A protein surface crowded with charged side chains poses a chemical problem: a binder must replace the water it strips from polar groups while finding enough nonpolar surface to rest on. Our site, on cytidylate kinase from a Candidatus Lokiarchaeota archaeon, is largely helical and mixes acidic residues and arginines with hydrophobic ones. The binder is a nanobody. Every structure and outcome below is computed, and none comes from a binding experiment.

Target sequence: MNLVITIAGAHGTGKTTIGKKLSEHFGLQYNSAGQIFRKMAQEQDMTCSEFNEYACDNPEIDKDIDNRTKNLAKTGNVVLDGTLSAWLTHDISTINILFTTPLEIRIERIAERDKLDLDKAKEETLEREQLEKNRFKELYNINITDYSIYDIIINTHTFDINSIMNILITAIEEIKDNNDSNNK

Starting nanobody: QVQLQESGGGLEQPGGSLRLSCATSGVSLSSLYPGWYRQAPGKQRELVATFITRREIEYADFVEGRFTISRDNAKNTVYLQMNGLRPEDTAVYYCHAYFLRLAISRITHYWGQGTQVTVSS

Numbering runs sequentially along each chain, without an antibody scheme. Each variant is built on, and compared with, the current lead, initially the starting nanobody. Swapped residues always belong to the binder, and the partners they touch belong to the target.

We begin with serine 31 to lysine in CDR1 and isoleucine 52 to asparagine in CDR2. Ser31 hydrogen-bonds to Asp57 and the backbone of Cys56, while Ile52 grazes Asn134. The pair is expected to reduce affinity. Lys31 makes only glancing contacts and Asn52 finds no steady partner. The lost serine bonds are a plausible cause, though the swaps cannot be separated.

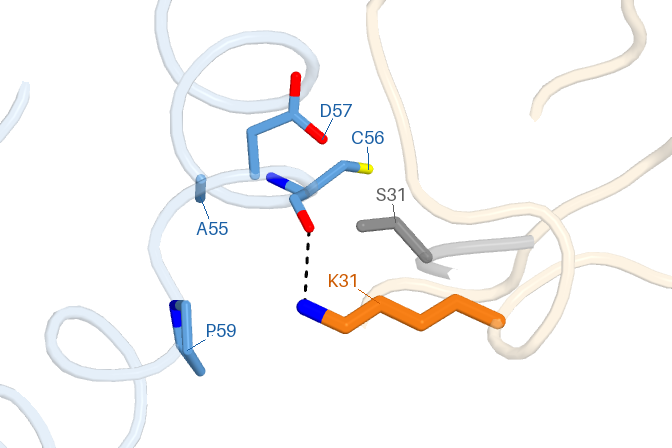
Serine 31 to lysine, with the old side chain gray, the new one orange and target Ala55, Cys56, Asp57 and Pro59 blue. Each close-up shows one of several predicted models, with close polar atoms joined by dashes; the text goes by what most predictions agree on, which may be fewer bonds.

Next comes leucine 102 to isoleucine in CDR3, where the leucine lies against Glu132, Arg135 and Phe136. This swap is expected to reduce affinity sharply. Ile102 keeps Arg135 and Phe136 but loses Glu132. Since the residues are isomers, the position probably selects for shape as well as hydrophobicity.

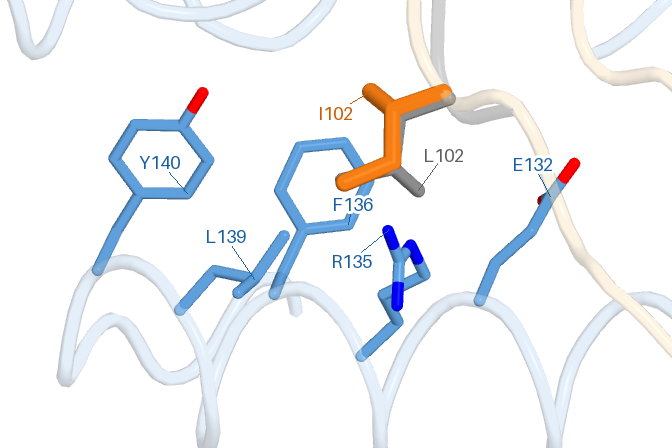
Leucine 102 to isoleucine beside target Glu132, Arg135 and Phe136.

Tyrosine 33 to asparagine alters a CDR1 residue that hydrogen-bonds to Arg135 and Glu138. Affinity is expected to stay about the same. Yet Asn33 has no steady contact, so perhaps the tyrosine's bonds do little more than repay the cost of displacing water. The swap is not kept.

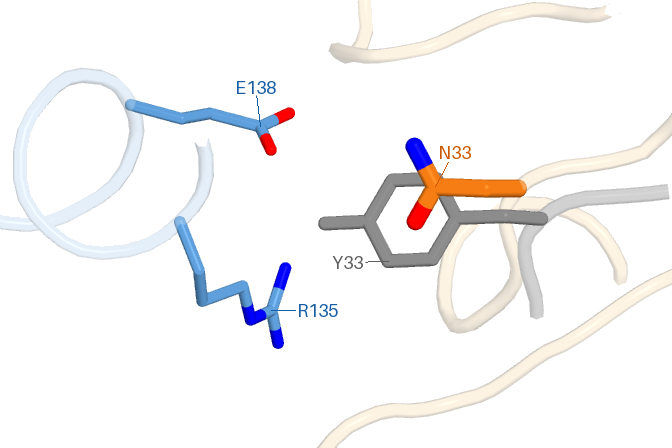
Tyrosine 33 to asparagine near target Arg135 and Glu138.

Now take valine 27 to lysine with leucine 100 to arginine. Val27, in CDR1, rests on Cys56 and Asp57. Leu100, in CDR3, touches Leu131, Glu132 and Arg135, and its backbone bonds to Arg135. A large reduction in affinity is expected. The complex cannot be modelled reliably, so we can only suspect that charge is unwelcome at one or both packing positions.

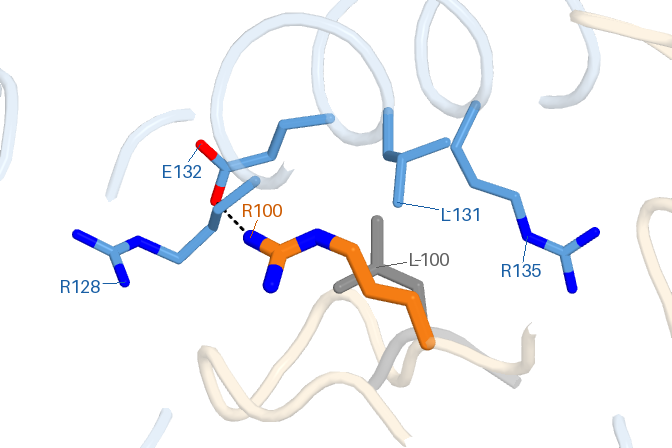
Leucine 100 to arginine with target Arg128, Leu131, Glu132 and Arg135.

Another variant combines serine 28 to glutamine with isoleucine 52 to valine. Ser28 bonds through its backbone to Asp57, and Ile52 only brushes Asn134. Expected affinity is essentially unchanged, and the lead stays. Gln28 retains the bond and also leans on Asp57, while Val52 remains marginal. A backbone bond can survive a new side chain, which may explain the tolerance.

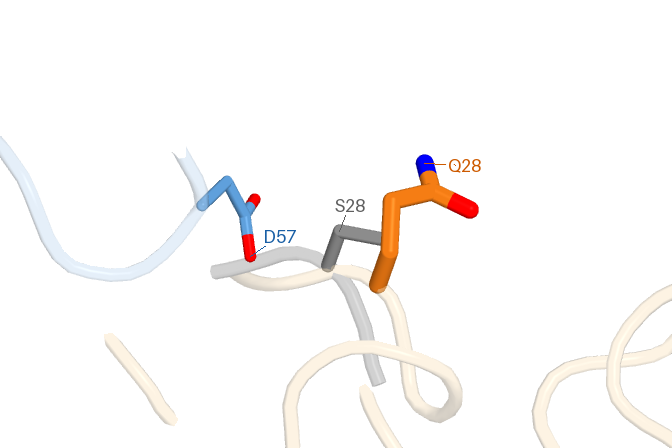
Serine 28 to glutamine beside target Asp57.

Leucine 100 to phenylalanine puts a ring where the leucine meets Leu131, Glu132 and Arg135. It is expected to reduce affinity. Phe100 additionally reaches Arg128, but its backbone bond to Arg135 goes, as does the bond from binder Arg101 to target Ala55. The extra bulk probably shifts the loop.

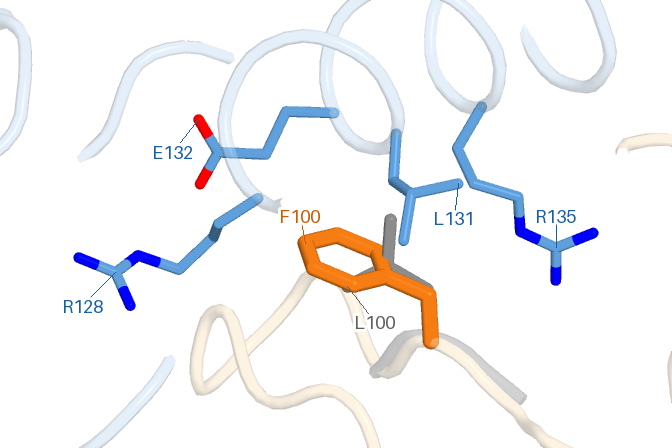
Leucine 100 to phenylalanine among target Arg128, Leu131, Glu132 and Arg135.

Consider tyrosine 33 to phenylalanine with tyrosine 98 to aspartate. Tyr33 bonds to Arg135 and Glu138, and Tyr98, in CDR3, covers Leu131. Together the swaps are expected to reduce affinity greatly. Phe33 rests on Arg135 without hydrogen bonds, and Asp98 hardly reaches Leu131. Because asparagine at 33 loses those bonds harmlessly, suspicion falls on trading a ring for a carboxylate beside a leucine.

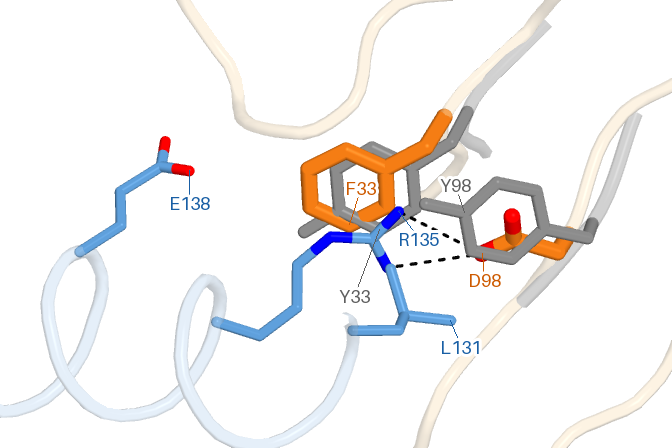
Tyrosine 33 to phenylalanine and tyrosine 98 to aspartate with target Leu131, Arg135 and Glu138.

Serine 28 to glutamate is paired with arginine 106 to glutamine. The serine's backbone bonds to Asp57, and the CDR3 arginine skims Asn52. No appreciable change in affinity is expected, and neither swap is kept. Glu28 preserves the bond and lies against Asp57, while Gln106 stays peripheral. Again, the backbone seems to be what counts at 28.

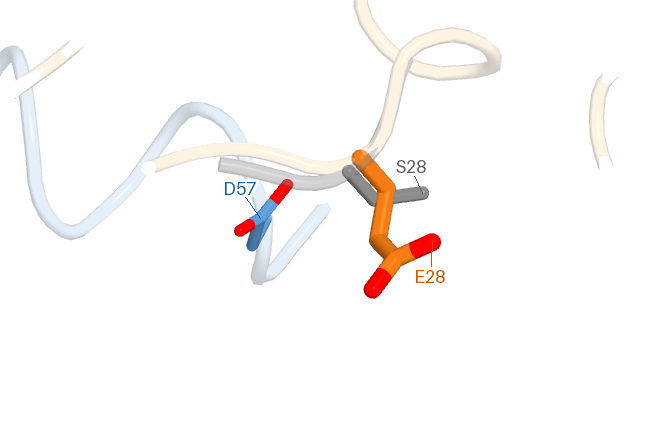
Serine 28 to glutamate next to target Asp57.

Tyrosine 98 to glutamine comes with serine 105 to glycine. Tyr98 sits on Leu131, and Ser105, also in CDR3, hydrogen-bonds to His11 and Glu132. Expected affinity is much reduced. Both replacements make only faint contacts, and binder Ser28 and Ser31 lose bonds to target Asp57 and Cys56. Loosening CDR3 may disturb how the whole nanobody sits.

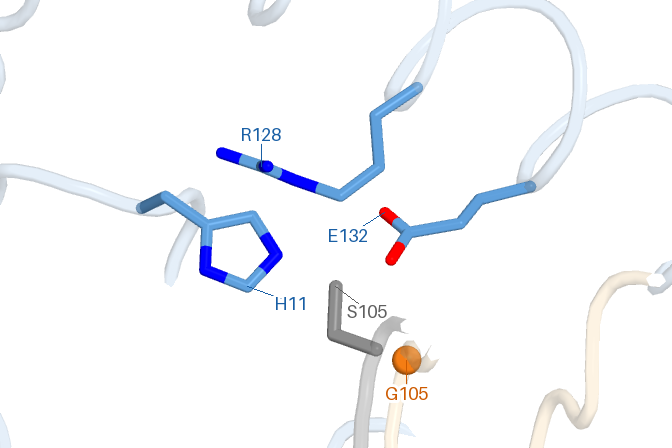
Serine 105 to glycine near target His11, Arg128 and Glu132.

Serine 105 to asparagine changes only the partner of His11 and Glu132. This is expected to reduce affinity severely. Asn105 touches His11 and makes a backbone bond to Arg128, but the serine's bonds are gone. Polarity alone seems insufficient, and the larger amide probably cannot fit as the hydroxyl does.

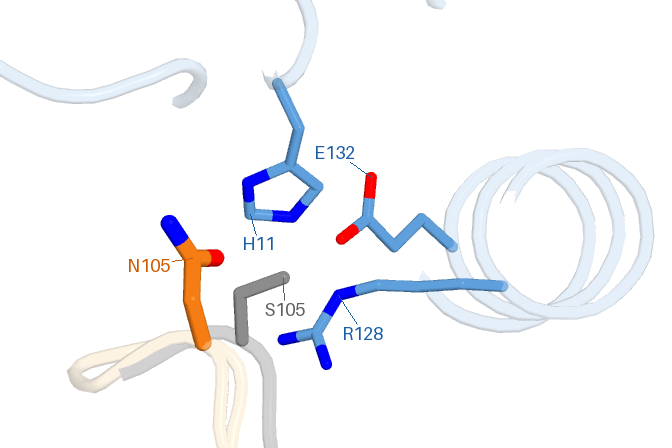
Serine 105 to asparagine with target His11, Arg128 and Glu132.

We turn to leucine 100 to tryptophan with isoleucine 107 to glutamine. Leu100 contacts Leu131, Glu132 and Arg135, while Ile107 lies along Arg128. Reduced affinity is expected. Trp100 reaches Arg128 as Gln107 nearly lets go of it, and binder Leu102 and Ala103 lose their packing on target Glu132 and Ala33. As with phenylalanine, bulk may displace the loop, though Gln107 could contribute.

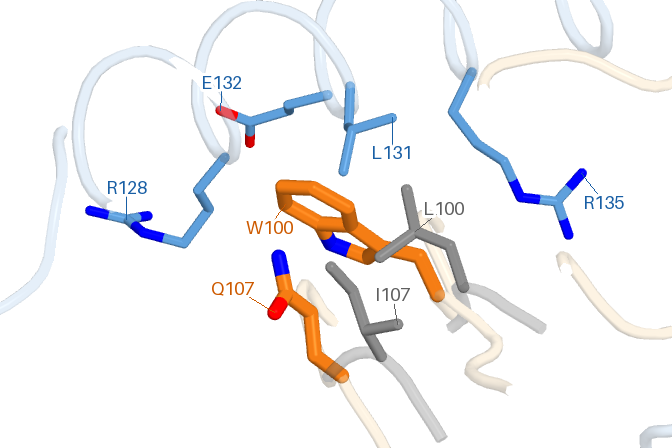
Leucine 100 to tryptophan and isoleucine 107 to glutamine beside target Arg128, Leu131, Glu132 and Arg135.

Valine 27 to threonine accompanies serine 105 to methionine. Val27 touches Cys56 and Asp57, and Ser105 bonds to His11 and Glu132. The variant is expected to reduce affinity steeply. No dependable binding arrangement emerges, so contacts cannot explain the result, although it fits a preference for serine at 105.

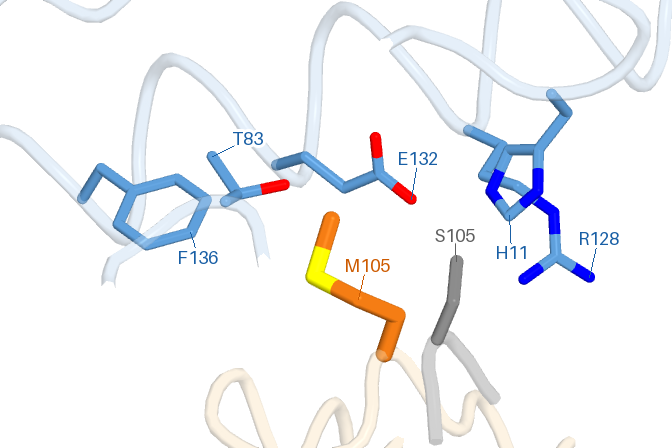
Serine 105 to methionine with target His11, Thr83, Arg128, Glu132 and Phe136.

Now consider arginine 106 to lysine and tyrosine 110 to lysine. These CDR3 residues lightly touch Asn52 and Glu53, respectively. The pair is expected to enhance affinity, and this variant becomes the current lead. Lys106 remains peripheral, whereas Lys110 forms a salt bridge with Glu53. Binder Val2 and Phe99 also engage that glutamate and Ser28 adds a bond to target Asp57, although Leu100 and Arg101 lose their bonds to target Arg135 and Ala55. The new charge pair is the likeliest benefit, but neither swap is tested alone.

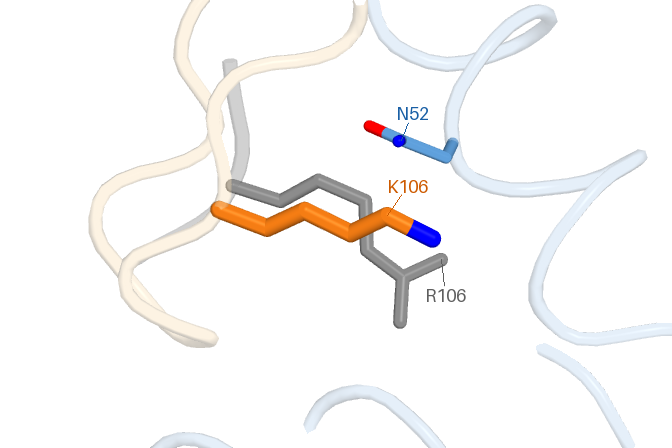
Arginine 106 to lysine beside target Asn52.

On this lead we examine tyrosine 33 to serine with isoleucine 104 to valine. Tyr33 bonds to Arg135 and Glu138, and Ile104, in CDR3, presses against Phe37. A major reduction in affinity is expected, and the nanobody's placement becomes uncertain. Given the earlier tolerance of Asn33, poorer coverage of Phe37 is one possibility, but serine need not behave like asparagine.

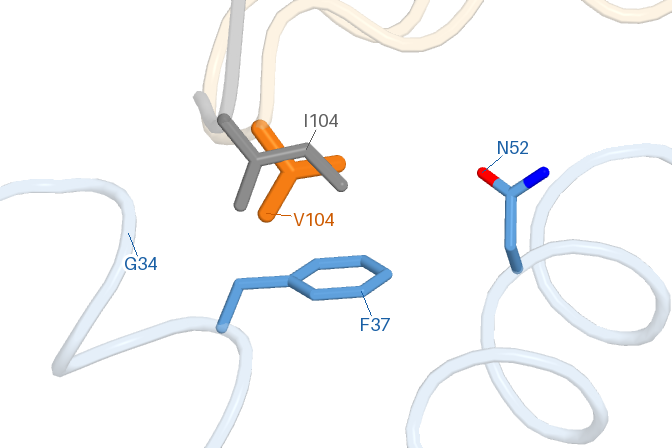
Isoleucine 104 to valine near target Gly34, Phe37 and Asn52.

Leucine 100 to valine shortens the side chain lying on Leu131, Glu132 and Arg135. The swap is expected to enhance affinity and joins both lysines in the current lead. Val100 gives up Leu131 but keeps Glu132 and Arg135, and binder Tyr33 settles against target Glu138. Binder Arg54 loses its salt bridge to that glutamate but also escapes a like-charge approach to target Arg135. A compact residue probably seats the loop better, consistent with the losses in every variant carrying a larger one.

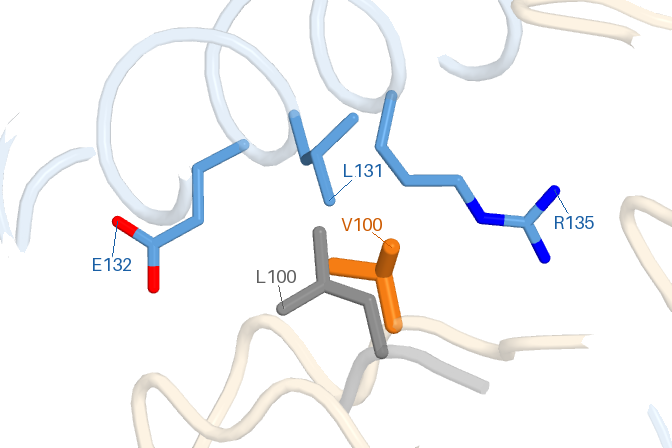
Leucine 100 to valine with target Leu131, Glu132 and Arg135.

Tyrosine 33 to serine returns, now with isoleucine 52 to tyrosine. Tyr33 both bonds to and lies against Arg135 and Glu138, while Ile52 grazes Asn134. The combination is expected to reduce affinity strongly. Tyr52 packs against Asn134, but Ser33 has no steady partner and binder Val2, Val27 and Ser28 lose contacts. The ring at 33 may matter more in this lead, or the bulk at 52 may tilt the nanobody.

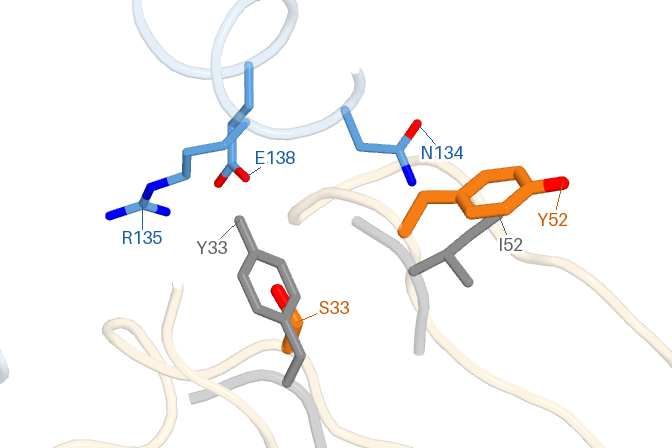
Tyrosine 33 to serine and isoleucine 52 to tyrosine near target Asn134, Arg135 and Glu138.

Arginine 101 to histidine replaces a CDR3 residue that runs along Phe37, Asn52 and Ala55, hydrogen-bonds to Asn52 and forms a salt bridge with Asp62. Expected affinity is greatly reduced. His101 retains only packing against Asn52. Shorter and mostly uncharged, histidine presumably can neither span this surface nor pair with the aspartate.

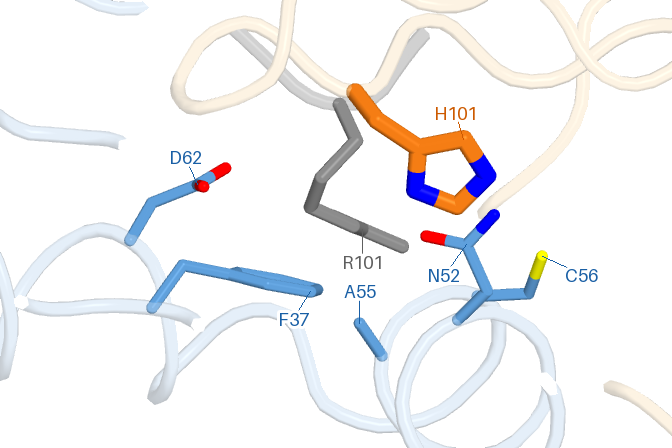
Arginine 101 to histidine among target Phe37, Asn52, Ala55 and Asp62.

Leucine 102 to serine revisits the contact with Glu132, Arg135 and Phe136. It is expected to reduce affinity by a wide margin. Ser102 holds only Phe136, and binder Val2, Ser28 and Ser31 lose hydrogen bonds. Together with the isoleucine result, this suggests that the position needs leucine's particular nonpolar shape.

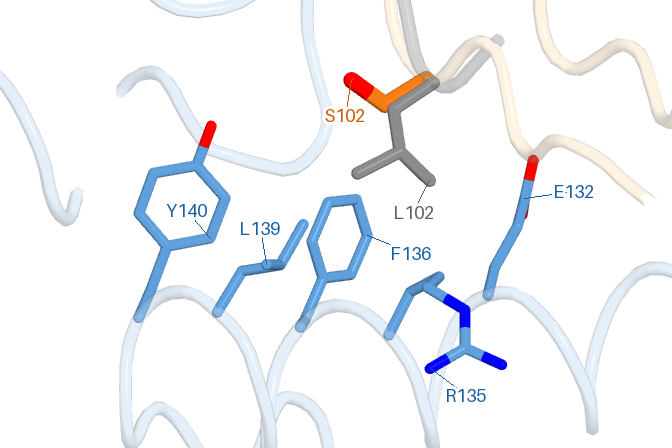
Leucine 102 to serine beside target Glu132, Arg135 and Phe136.

The best design overall carries leucine 100 to valine, arginine 106 to lysine and tyrosine 110 to lysine. Together they are expected to enhance affinity greatly over the start, and the interface is modelled with confidence.

Final nanobody: QVQLQESGGGLEQPGGSLRLSCATSGVSLSSLYPGWYRQAPGKQRELVATFITRREIEYADFVEGRFTISRDNAKNTVYLQMNGLRPEDTAVYYCHAYFVRLAISKITHKWGQGTQVTVSS

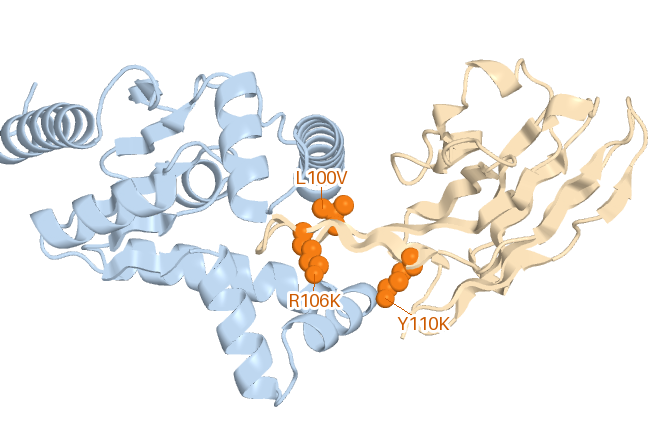
The whole final complex, with the target pale blue, the binder pale orange and side chains that differ from the start as orange spheres.

What does this target want? The predictions favor an interface carried by CDR3. Position 101 calls for a long cation, arginine, that reaches target Asp62, and position 102 for leucine against target Glu132, Arg135 and Phe136. Compact valine is favored at 100. Serine is favored at 105, although the final model shows it simply resting on target His11, so its early hydrogen bonds may not be the whole reason. Evidence from paired swaps is less direct, but supports Tyr98 on target Leu131, Ile104 on target Phe37 and Lys110 opposite target Glu53.

CDR1 adds a second foothold on target Cys56 and Asp57, where the predictions lean toward keeping binder Ser31. Binder Tyr33 is replaceable by asparagine in the starting design but is safer kept in the later ones. Positions 28 and 106 accept the polar alternatives tried. The predictions argue against bulk at 100, a reshaped or smaller residue at 102, a shortened one at 101, and giving up either the ring at 98 or the serine at 105.